# Editing a nanobody against a Planococcus DUF3168 protein

The starting design was a 118-residue nanobody set against a largely helical surface of its target, a DUF3168 domain-containing protein from Planococcus. All structures and binding outcomes here came from computation, not measurement.

Target sequence: MKEVEHLTTNLIPTVELQKAVYQKLSAHYTTYDLRPPNAQFPYILIGEDVTVDNLTKGDKRTTHNLTIHTFSQSTKSLESKTMNHLVKESLLNDLELSGFYVDLNKLSMMMTTKEEETDGAIHHGIIQFDITIREK

Starting design: QVQLVESGGGLVQAGGSLRLSCAASRSTYTIMLMGWYRQAPGKQRELVADIFKSGRAGYADSVKGRFTIARDNAKNTAYLQMNSLKPEDTAVYYCNAAFFSSSRPSLWGQGTQVTVSS

Computed backbone of the complex, before any changes:
Amino acid sequence: MKEVEHLTTNLIPTVELQKAVYQKLSAHYTTYDLRPPNAQFPYILIGEDVTVDNLTKGDKRTTHNLTIHTFSQSTKSLESKTMNHLVKESLLNDLELSGFYVDLNKLSMMMTTKEEETDGAIHHGIIQFDITIREK
Amino acid sequence: QVQLVESGGGLVQAGGSLRLSCAASRSTYTIMLMGWYRQAPGKQRELVADIFKSGRAGYADSVKGRFTIARDNAKNTAYLQMNSLKPEDTAVYYCNAAFFSSSRPSLWGQGTQVTVSS
Repeated sequence: MKEVEHLTTNLIPTVELQKAVYQKLSAHYTTYDLRPPNAQFPYILIGEDVTVDNLTKGDKRTTHNLTIHTFSQSTKSLESKTMNHLVKESLLNDLELSGFYVDLNKLSMMMTTKEEETDGAIHHGIIQFDITIREK
Repeated sequence: QVQLVESGGGLVQAGGSLRLSCAASRSTYTIMLMGWYRQAPGKQRELVADIFKSGRAGYADSVKGRFTIARDNAKNTAYLQMNSLKPEDTAVYYCNAAFFSSSRPSLWGQGTQVTVSS
């Protein structure tokens, strides 16, 4: 095990958080960080990461309000409900980042909206997390 | 290697019942979600029922009140009890399992045929 030379200070909190979130979600649903023009339902979109530095006590911590979007085009609400709960369970459990500890991770908001479209209703889930990470 | 082993399919008369089982072999990884999809000839695969480790279950509208999903977490096994079967329930049924770990992709079973004759 050769870890000493890999303790690097060049890791970027928002980048490492997005990588970990992508790995967790893409195992189960098509997942994008930038929606392509012809995205096929169902899919997940990793949305905004609003980041605030924690300036107390010299700790190298950042707090992230992360938004995840789910999209399902179906007359069946089960798919949307399953996607939203899966996002919640996937990100609240065993979320690990290279070079960081996850000190706090909680769901801050979950909602669903429905849009009528020519090809059927689109269920749009919005799930937000507050995640505090600290440099190892 | 973790595998899903499905059983319980077959031929049944309309109004009859079948029980599907899906067992995950020798997994050291916790299964977050287990469920069944089905695919009839010429149709897209659709989610029928699923159940989270917590016991939270969901059902497609077309099967509510007729199908019941359950899981035995100690055995890594899910069961789909299918009652009041209709010819439109005829399909290949596929089990799916999703893990908490990001290092384990979702797994699919090989599929089991369910045929409901009128």

Residues are numbered sequentially along each chain, not by an antibody scheme. In the binder's CDR2 loop, Asp50 hydrogen-bonded to target Thr82, Phe52 covered target His85, Leu86 and Glu89, and Arg56 leaned on the same histidine. CDR1's Met32 met target His28, Leu86 and Glu89. CDR3 made hydrogen bonds to target Lys24 and His28 and rested Phe100 against target Glu89 and Asn93. In the framework, Leu47 touched target Leu78, and Glu46 formed a salt bridge with target Lys76.

Each mutant was built on the best design so far, called the parent sequence.

## P105E

Against the parent sequence, P105E was predicted to bind far worse. Binder Pro105 had only grazed target Ala27, yet the mutant could not be placed reliably. So faint a contact did not explain the loss; proline's rigid backbone may have helped shape CDR3.

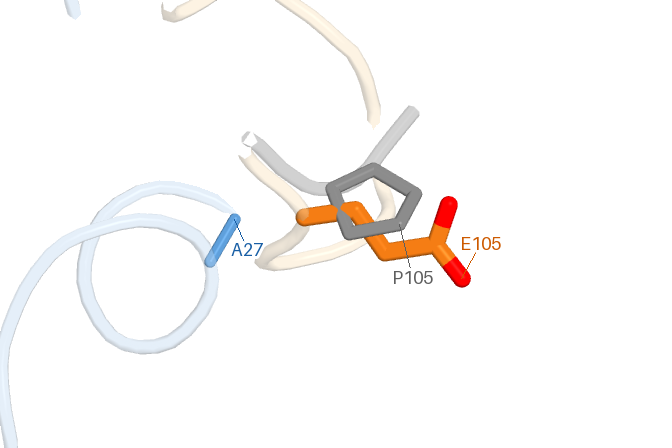
P105E overlaid on the parent pose near target Ala27, with the old side chain gray, the new one orange and the target's residues blue. Here and below, any dashes link polar atoms that lie close in one sampled model; the text counts only contacts that most of the models share.

## L33A/R56V/Y59R

For L33A/R56V/Y59R, predicted affinity went down. Binder Arg56 had rested on target His85, while Leu33 skimmed target Thr82 and Leu86, and Tyr59 skimmed target Leu78. No dependable pose emerged, and the three effects could not be separated.

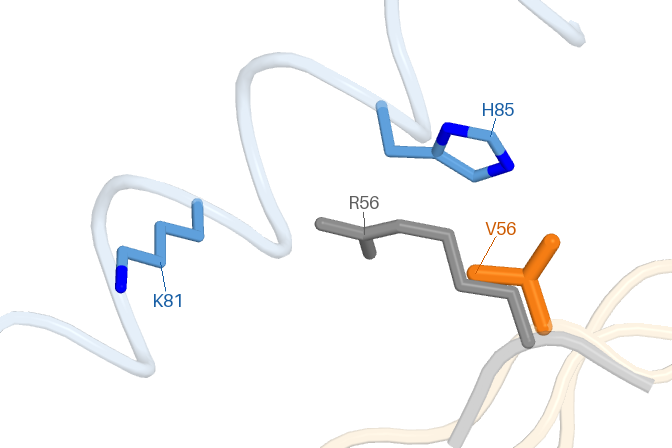
R56V beside target Lys81 and His85.

## R56V

With R56V alone, modelled engagement of the target waned sharply, and the binder's position became uncertain. Short, branched valine probably substituted poorly for arginine's long, polar side chain beside target His85. The preceding triple mutant had suffered less, for reasons the contacts did not reveal.

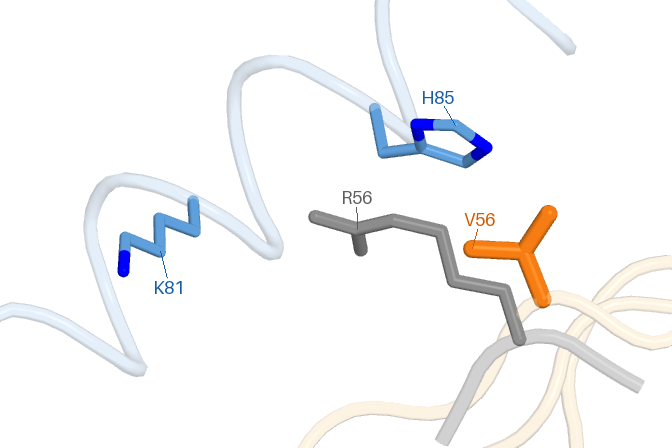
R56V with target Lys81 and His85.

## Y59R/A98V/F100Y

Compared with the parent sequence, Y59R/A98V/F100Y was predicted to bind far better. Binder Tyr100 kept phenylalanine's backbone hydrogen bond to target Lys24 and its packing against target Glu89 and Asn93, and added a hydrogen bond to that glutamate. A tyrosine hydroxyl suits a carboxylate, making this a plausible source of the gain, though no edit was isolated.

Binder Arg59 only brushed target Leu78, as tyrosine had, and Val98 touched target His28 more lightly than alanine. Binder Pro105 settled against target Ala27, but Met32's packing and Phe99's backbone bond to target His28 disappeared, as did Ser102's packing against target Lys24. All three edits were carried forward.

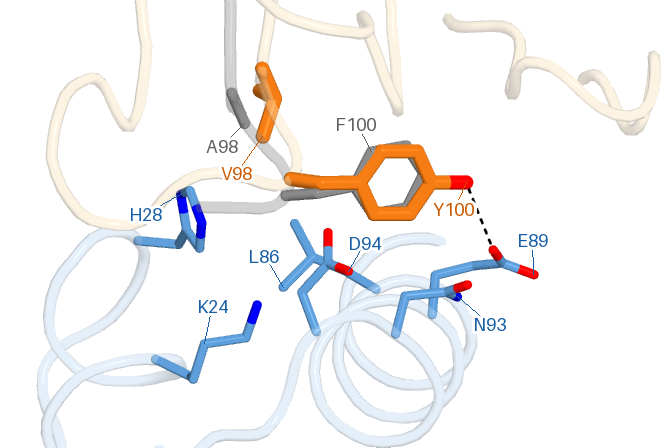
F100Y and A98V among target Lys24, His28, Leu86, Glu89 and Asn93.

## R56V/R59Y/Y100F

For R56V/R59Y/Y100F, computed affinity fell steeply. Binder Val56 still lay against target His85 but lacked the hydrogen bond that Arg56 made there in the parent sequence. Phe100 likewise kept its packing but lost the bond to target Glu89, while position 59 stayed marginal. Elsewhere, Val98 closed onto target His28 and Pro105 eased off target Ala27. The result suggested that the lost hydrogen bonds mattered, without showing which mattered more.

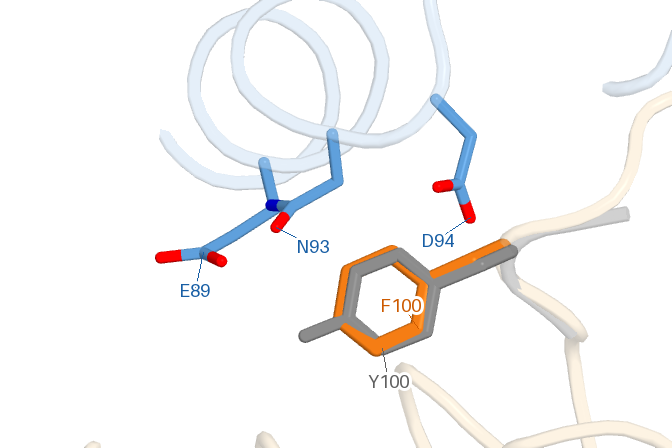
Y100F near target Glu89, Asn93 and Asp94.

## S54D

Predicted engagement of the target by the S54D mutant intensified. Binder Ser54 had lacked a steady partner, whereas Asp54 hydrogen-bonded to target His85, and Phe52 gained contact with target Thr82. Binder Arg56 gave up its own bond to the histidine. A carboxylate is a good acceptor for a histidine NH, which apparently outweighed the like charge of nearby target Glu89. S54D joined the parent sequence.

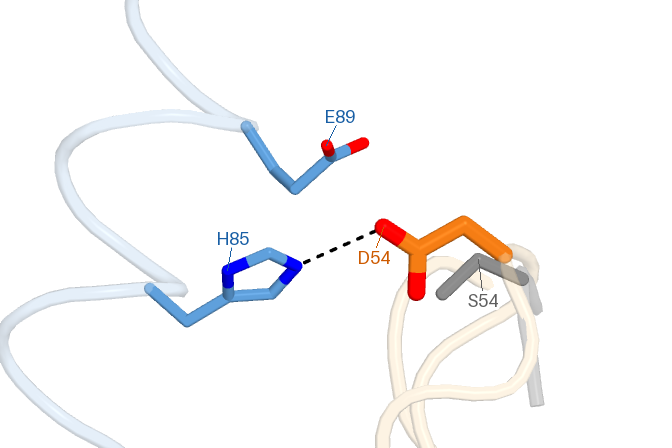
S54D beside target His85 and Glu89.

## L33Y/D50E/Y100E

Relative to the parent sequence, L33Y/D50E/Y100E was far worse in predicted binding, and it had no credible pose. Binder Glu100 would have put a negative charge where tyrosine bonded to target Glu89. Lengthening Asp50 may also have spoiled its bond to target Thr82, and Tyr33 added bulk at a previously light contact.

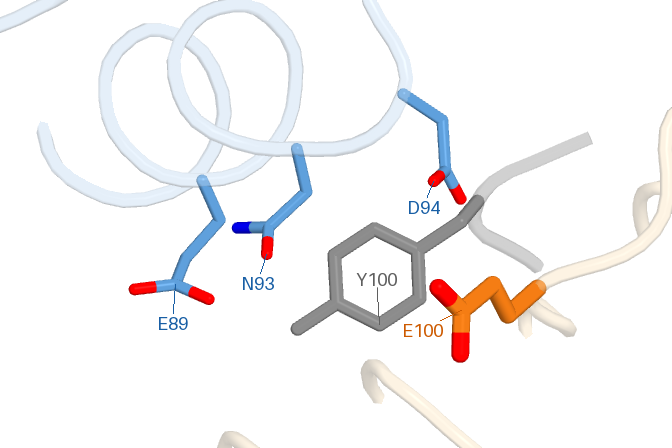
Y100E overlaid on the parent pose near target Glu89, Asn93 and Asp94.

## G58L

G58L sent expected affinity far down. Binder Gly58 had just reached target Leu78, and the mutant found no convincing placement. There may have been no room for leucine, or the backbone may have needed glycine's flexibility.

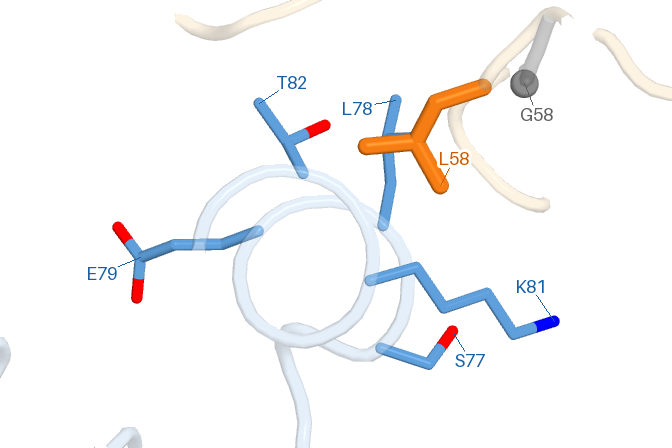
G58L overlaid on the parent pose near target Ser77, Leu78, Glu79, Lys81 and Thr82.

## D50S

With D50S, computed engagement weakened greatly, and the pose was unresolved. Binder Asp50 had both nestled against target Thr82 and hydrogen-bonded to it. Serine, shorter and uncharged, probably could not reproduce that fit to the threonine hydroxyl.

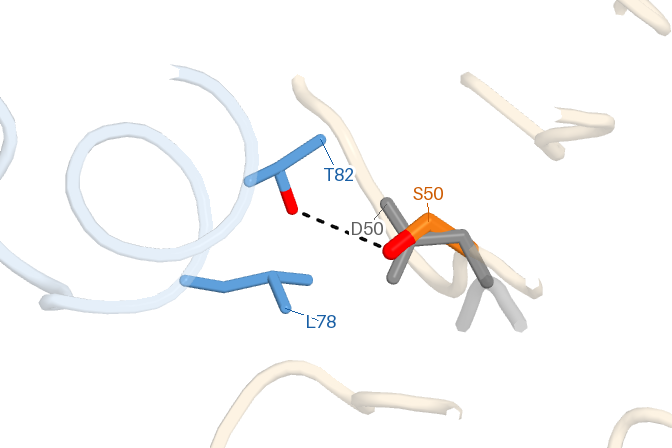
D50S beside target Leu78 and Thr82.

## F52Y/G58Y/Y100L

Set against the parent sequence, F52Y/G58Y/Y100L was predicted to bind far worse, with no trustworthy pose. The edits added a hydroxyl to the binder ring covering target Thr82, His85, Leu86 and Glu89, put bulk near target Leu78, and removed Tyr100's bond to target Glu89. Any of these could have contributed.

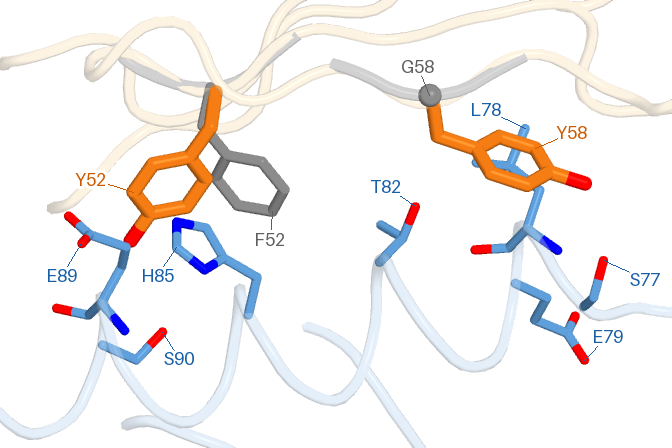
F52Y and G58Y overlaid on the parent pose near target Leu78, Thr82, His85 and Glu89.

## Y100L

For Y100L alone, predicted affinity dropped heavily, and no clear docking remained. Leucine offered neither a flat ring to lay against target Glu89 and Asn93 nor a hydroxyl for the glutamate. Hydrophobicity alone seemed insufficient here.

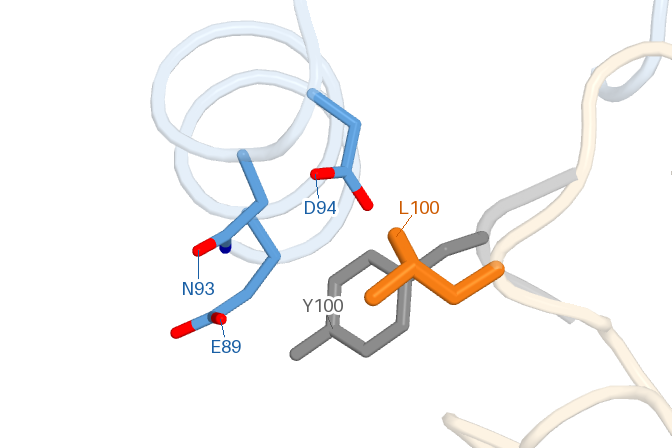
Y100L near target Glu89, Asn93 and Asp94.

## F52Y/D54E/R56K

Modelled engagement by the F52Y/D54E/R56K mutant waned severely, leaving its placement in doubt. Each edit was chemically conservative, but all three original binder residues had contacted target His85. That cluster may have depended on exact length and shape as well as charge.

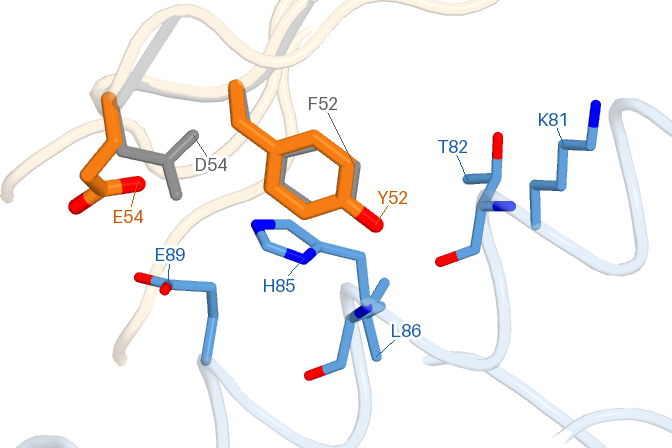
F52Y and D54E overlaid on the parent pose near target Thr82, His85, Leu86 and Glu89.

## M32L/R56Y/Y100F

Compared with the parent sequence, M32L/R56Y/Y100F was predicted to bind worse. Binder Leu32 kept methionine's contact with target Glu89 but not Leu86, and Tyr56 still leaned on target His85. Phe100 retained only its packing against target Asn93, losing the bonds to target Lys24 and Glu89, and binder Phe52 also slipped off that glutamate. Thinner coverage around target Glu89 plausibly accounted for the decline.

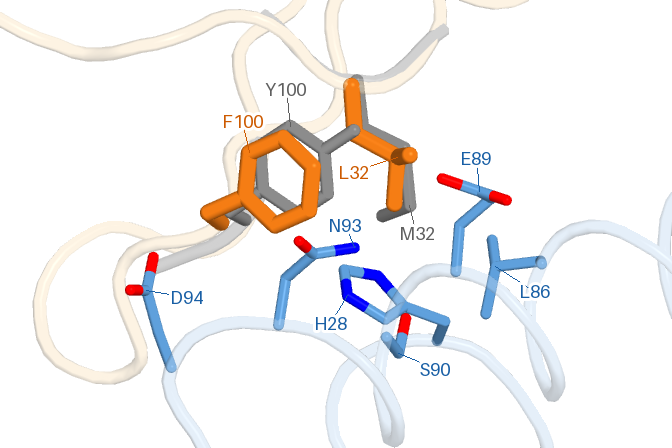
Y100F and M32L among target His28, Leu86, Glu89 and Asn93.

## P105V

P105V brought computed affinity sharply down and gave no reliable pose. Binder Pro105 had no steady target contact in this parent sequence, so contacts offered no explanation. With both glutamate and valine poorly tolerated, a role in loop shape seemed likelier.

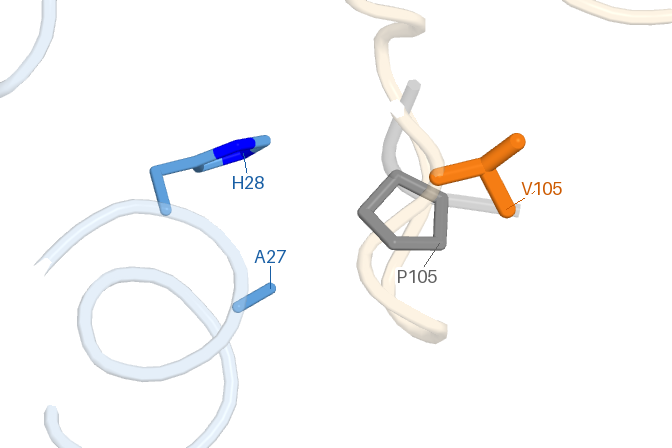
P105V overlaid on the parent pose near target Ala27 and His28.

## S102A

With S102A, predicted engagement persisted essentially unchanged. Binder Ser102 had skimmed target Gln23 and Lys24, and alanine sat more closely against the lysine. The serine hydroxyl appeared dispensable, but the edit brought no clear gain and was not kept.

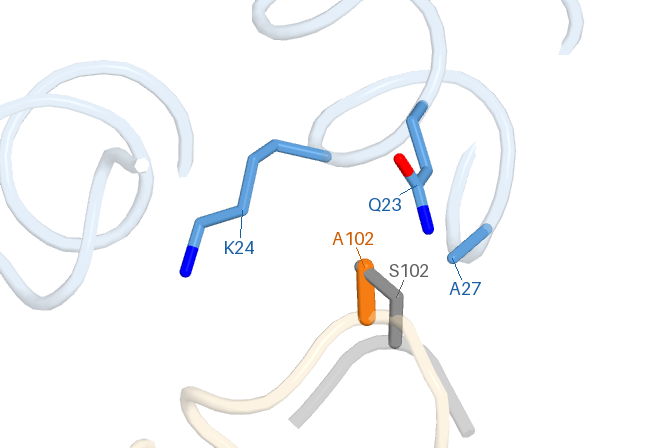
S102A beside target Gln23, Lys24 and Ala27.

## L33V/D54E/Y100Q

Against the parent sequence, L33V/D54E/Y100Q came out far worse in modelled binding and could not be positioned with confidence. Binder Gln100 could donate a hydrogen bond but lacked the ring that had covered target Glu89 and Asn93. Glu54 may have overreached target His85, and Val33 shortened a lightly contacting side chain. Their separate costs remained unknown.

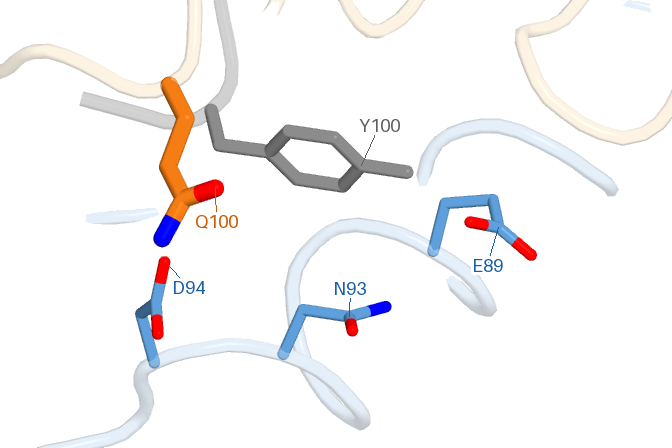
Y100Q overlaid on the parent pose near target Glu89, Asn93 and Asp94.

## The final design and what the target wants

The best design carried S54D/Y59R/A98V/F100Y. It was predicted to bind far better than the start, with moderate confidence in its interface.

Final sequence: QVQLVESGGGLVQAGGSLRLSCAASRSTYTIMLMGWYRQAPGKQRELVADIFKDGRAGRADSVKGRFTIARDNAKNTAYLQMNSLKPEDTAVYYCNAVFYSSSRPSLWGQGTQVTVSS

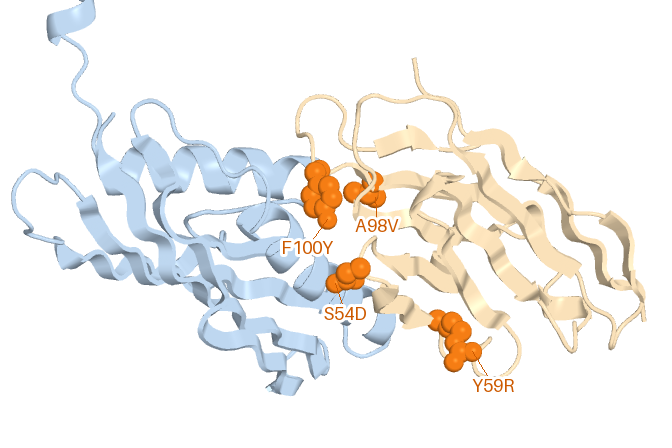
The whole final complex, with the target pale blue, the binder pale orange and side chains that differ from the start as orange spheres.

The predictions favored aromatic packing combined with well-placed hydrogen bonds along the target helix from Thr82 to Glu89. On the binder, that meant aspartate at 50 for target Thr82, phenylalanine at 52 across the helix, aspartate at 54 and arginine at 56 around target His85, and tyrosine at 100 for target Glu89 and Asn93. Binder Met32, Leu47 and Val98 supplied hydrophobic contacts with target Leu86, Leu78 and His28, respectively, although the individual worth of Val98 and Arg59 was never established.

The predictions disfavored replacing binder Pro105, adding bulk at Gly58, shortening Asp50 or Arg56, and removing the ring at 100. They tolerated some like charges, with binder Asp54, Arg56 and Lys64 near target Glu89, Lys88 and Lys81, respectively. Overall, they favored preserving the CDR2 cluster and Tyr100, together with the glycine and proline that hardly met the target.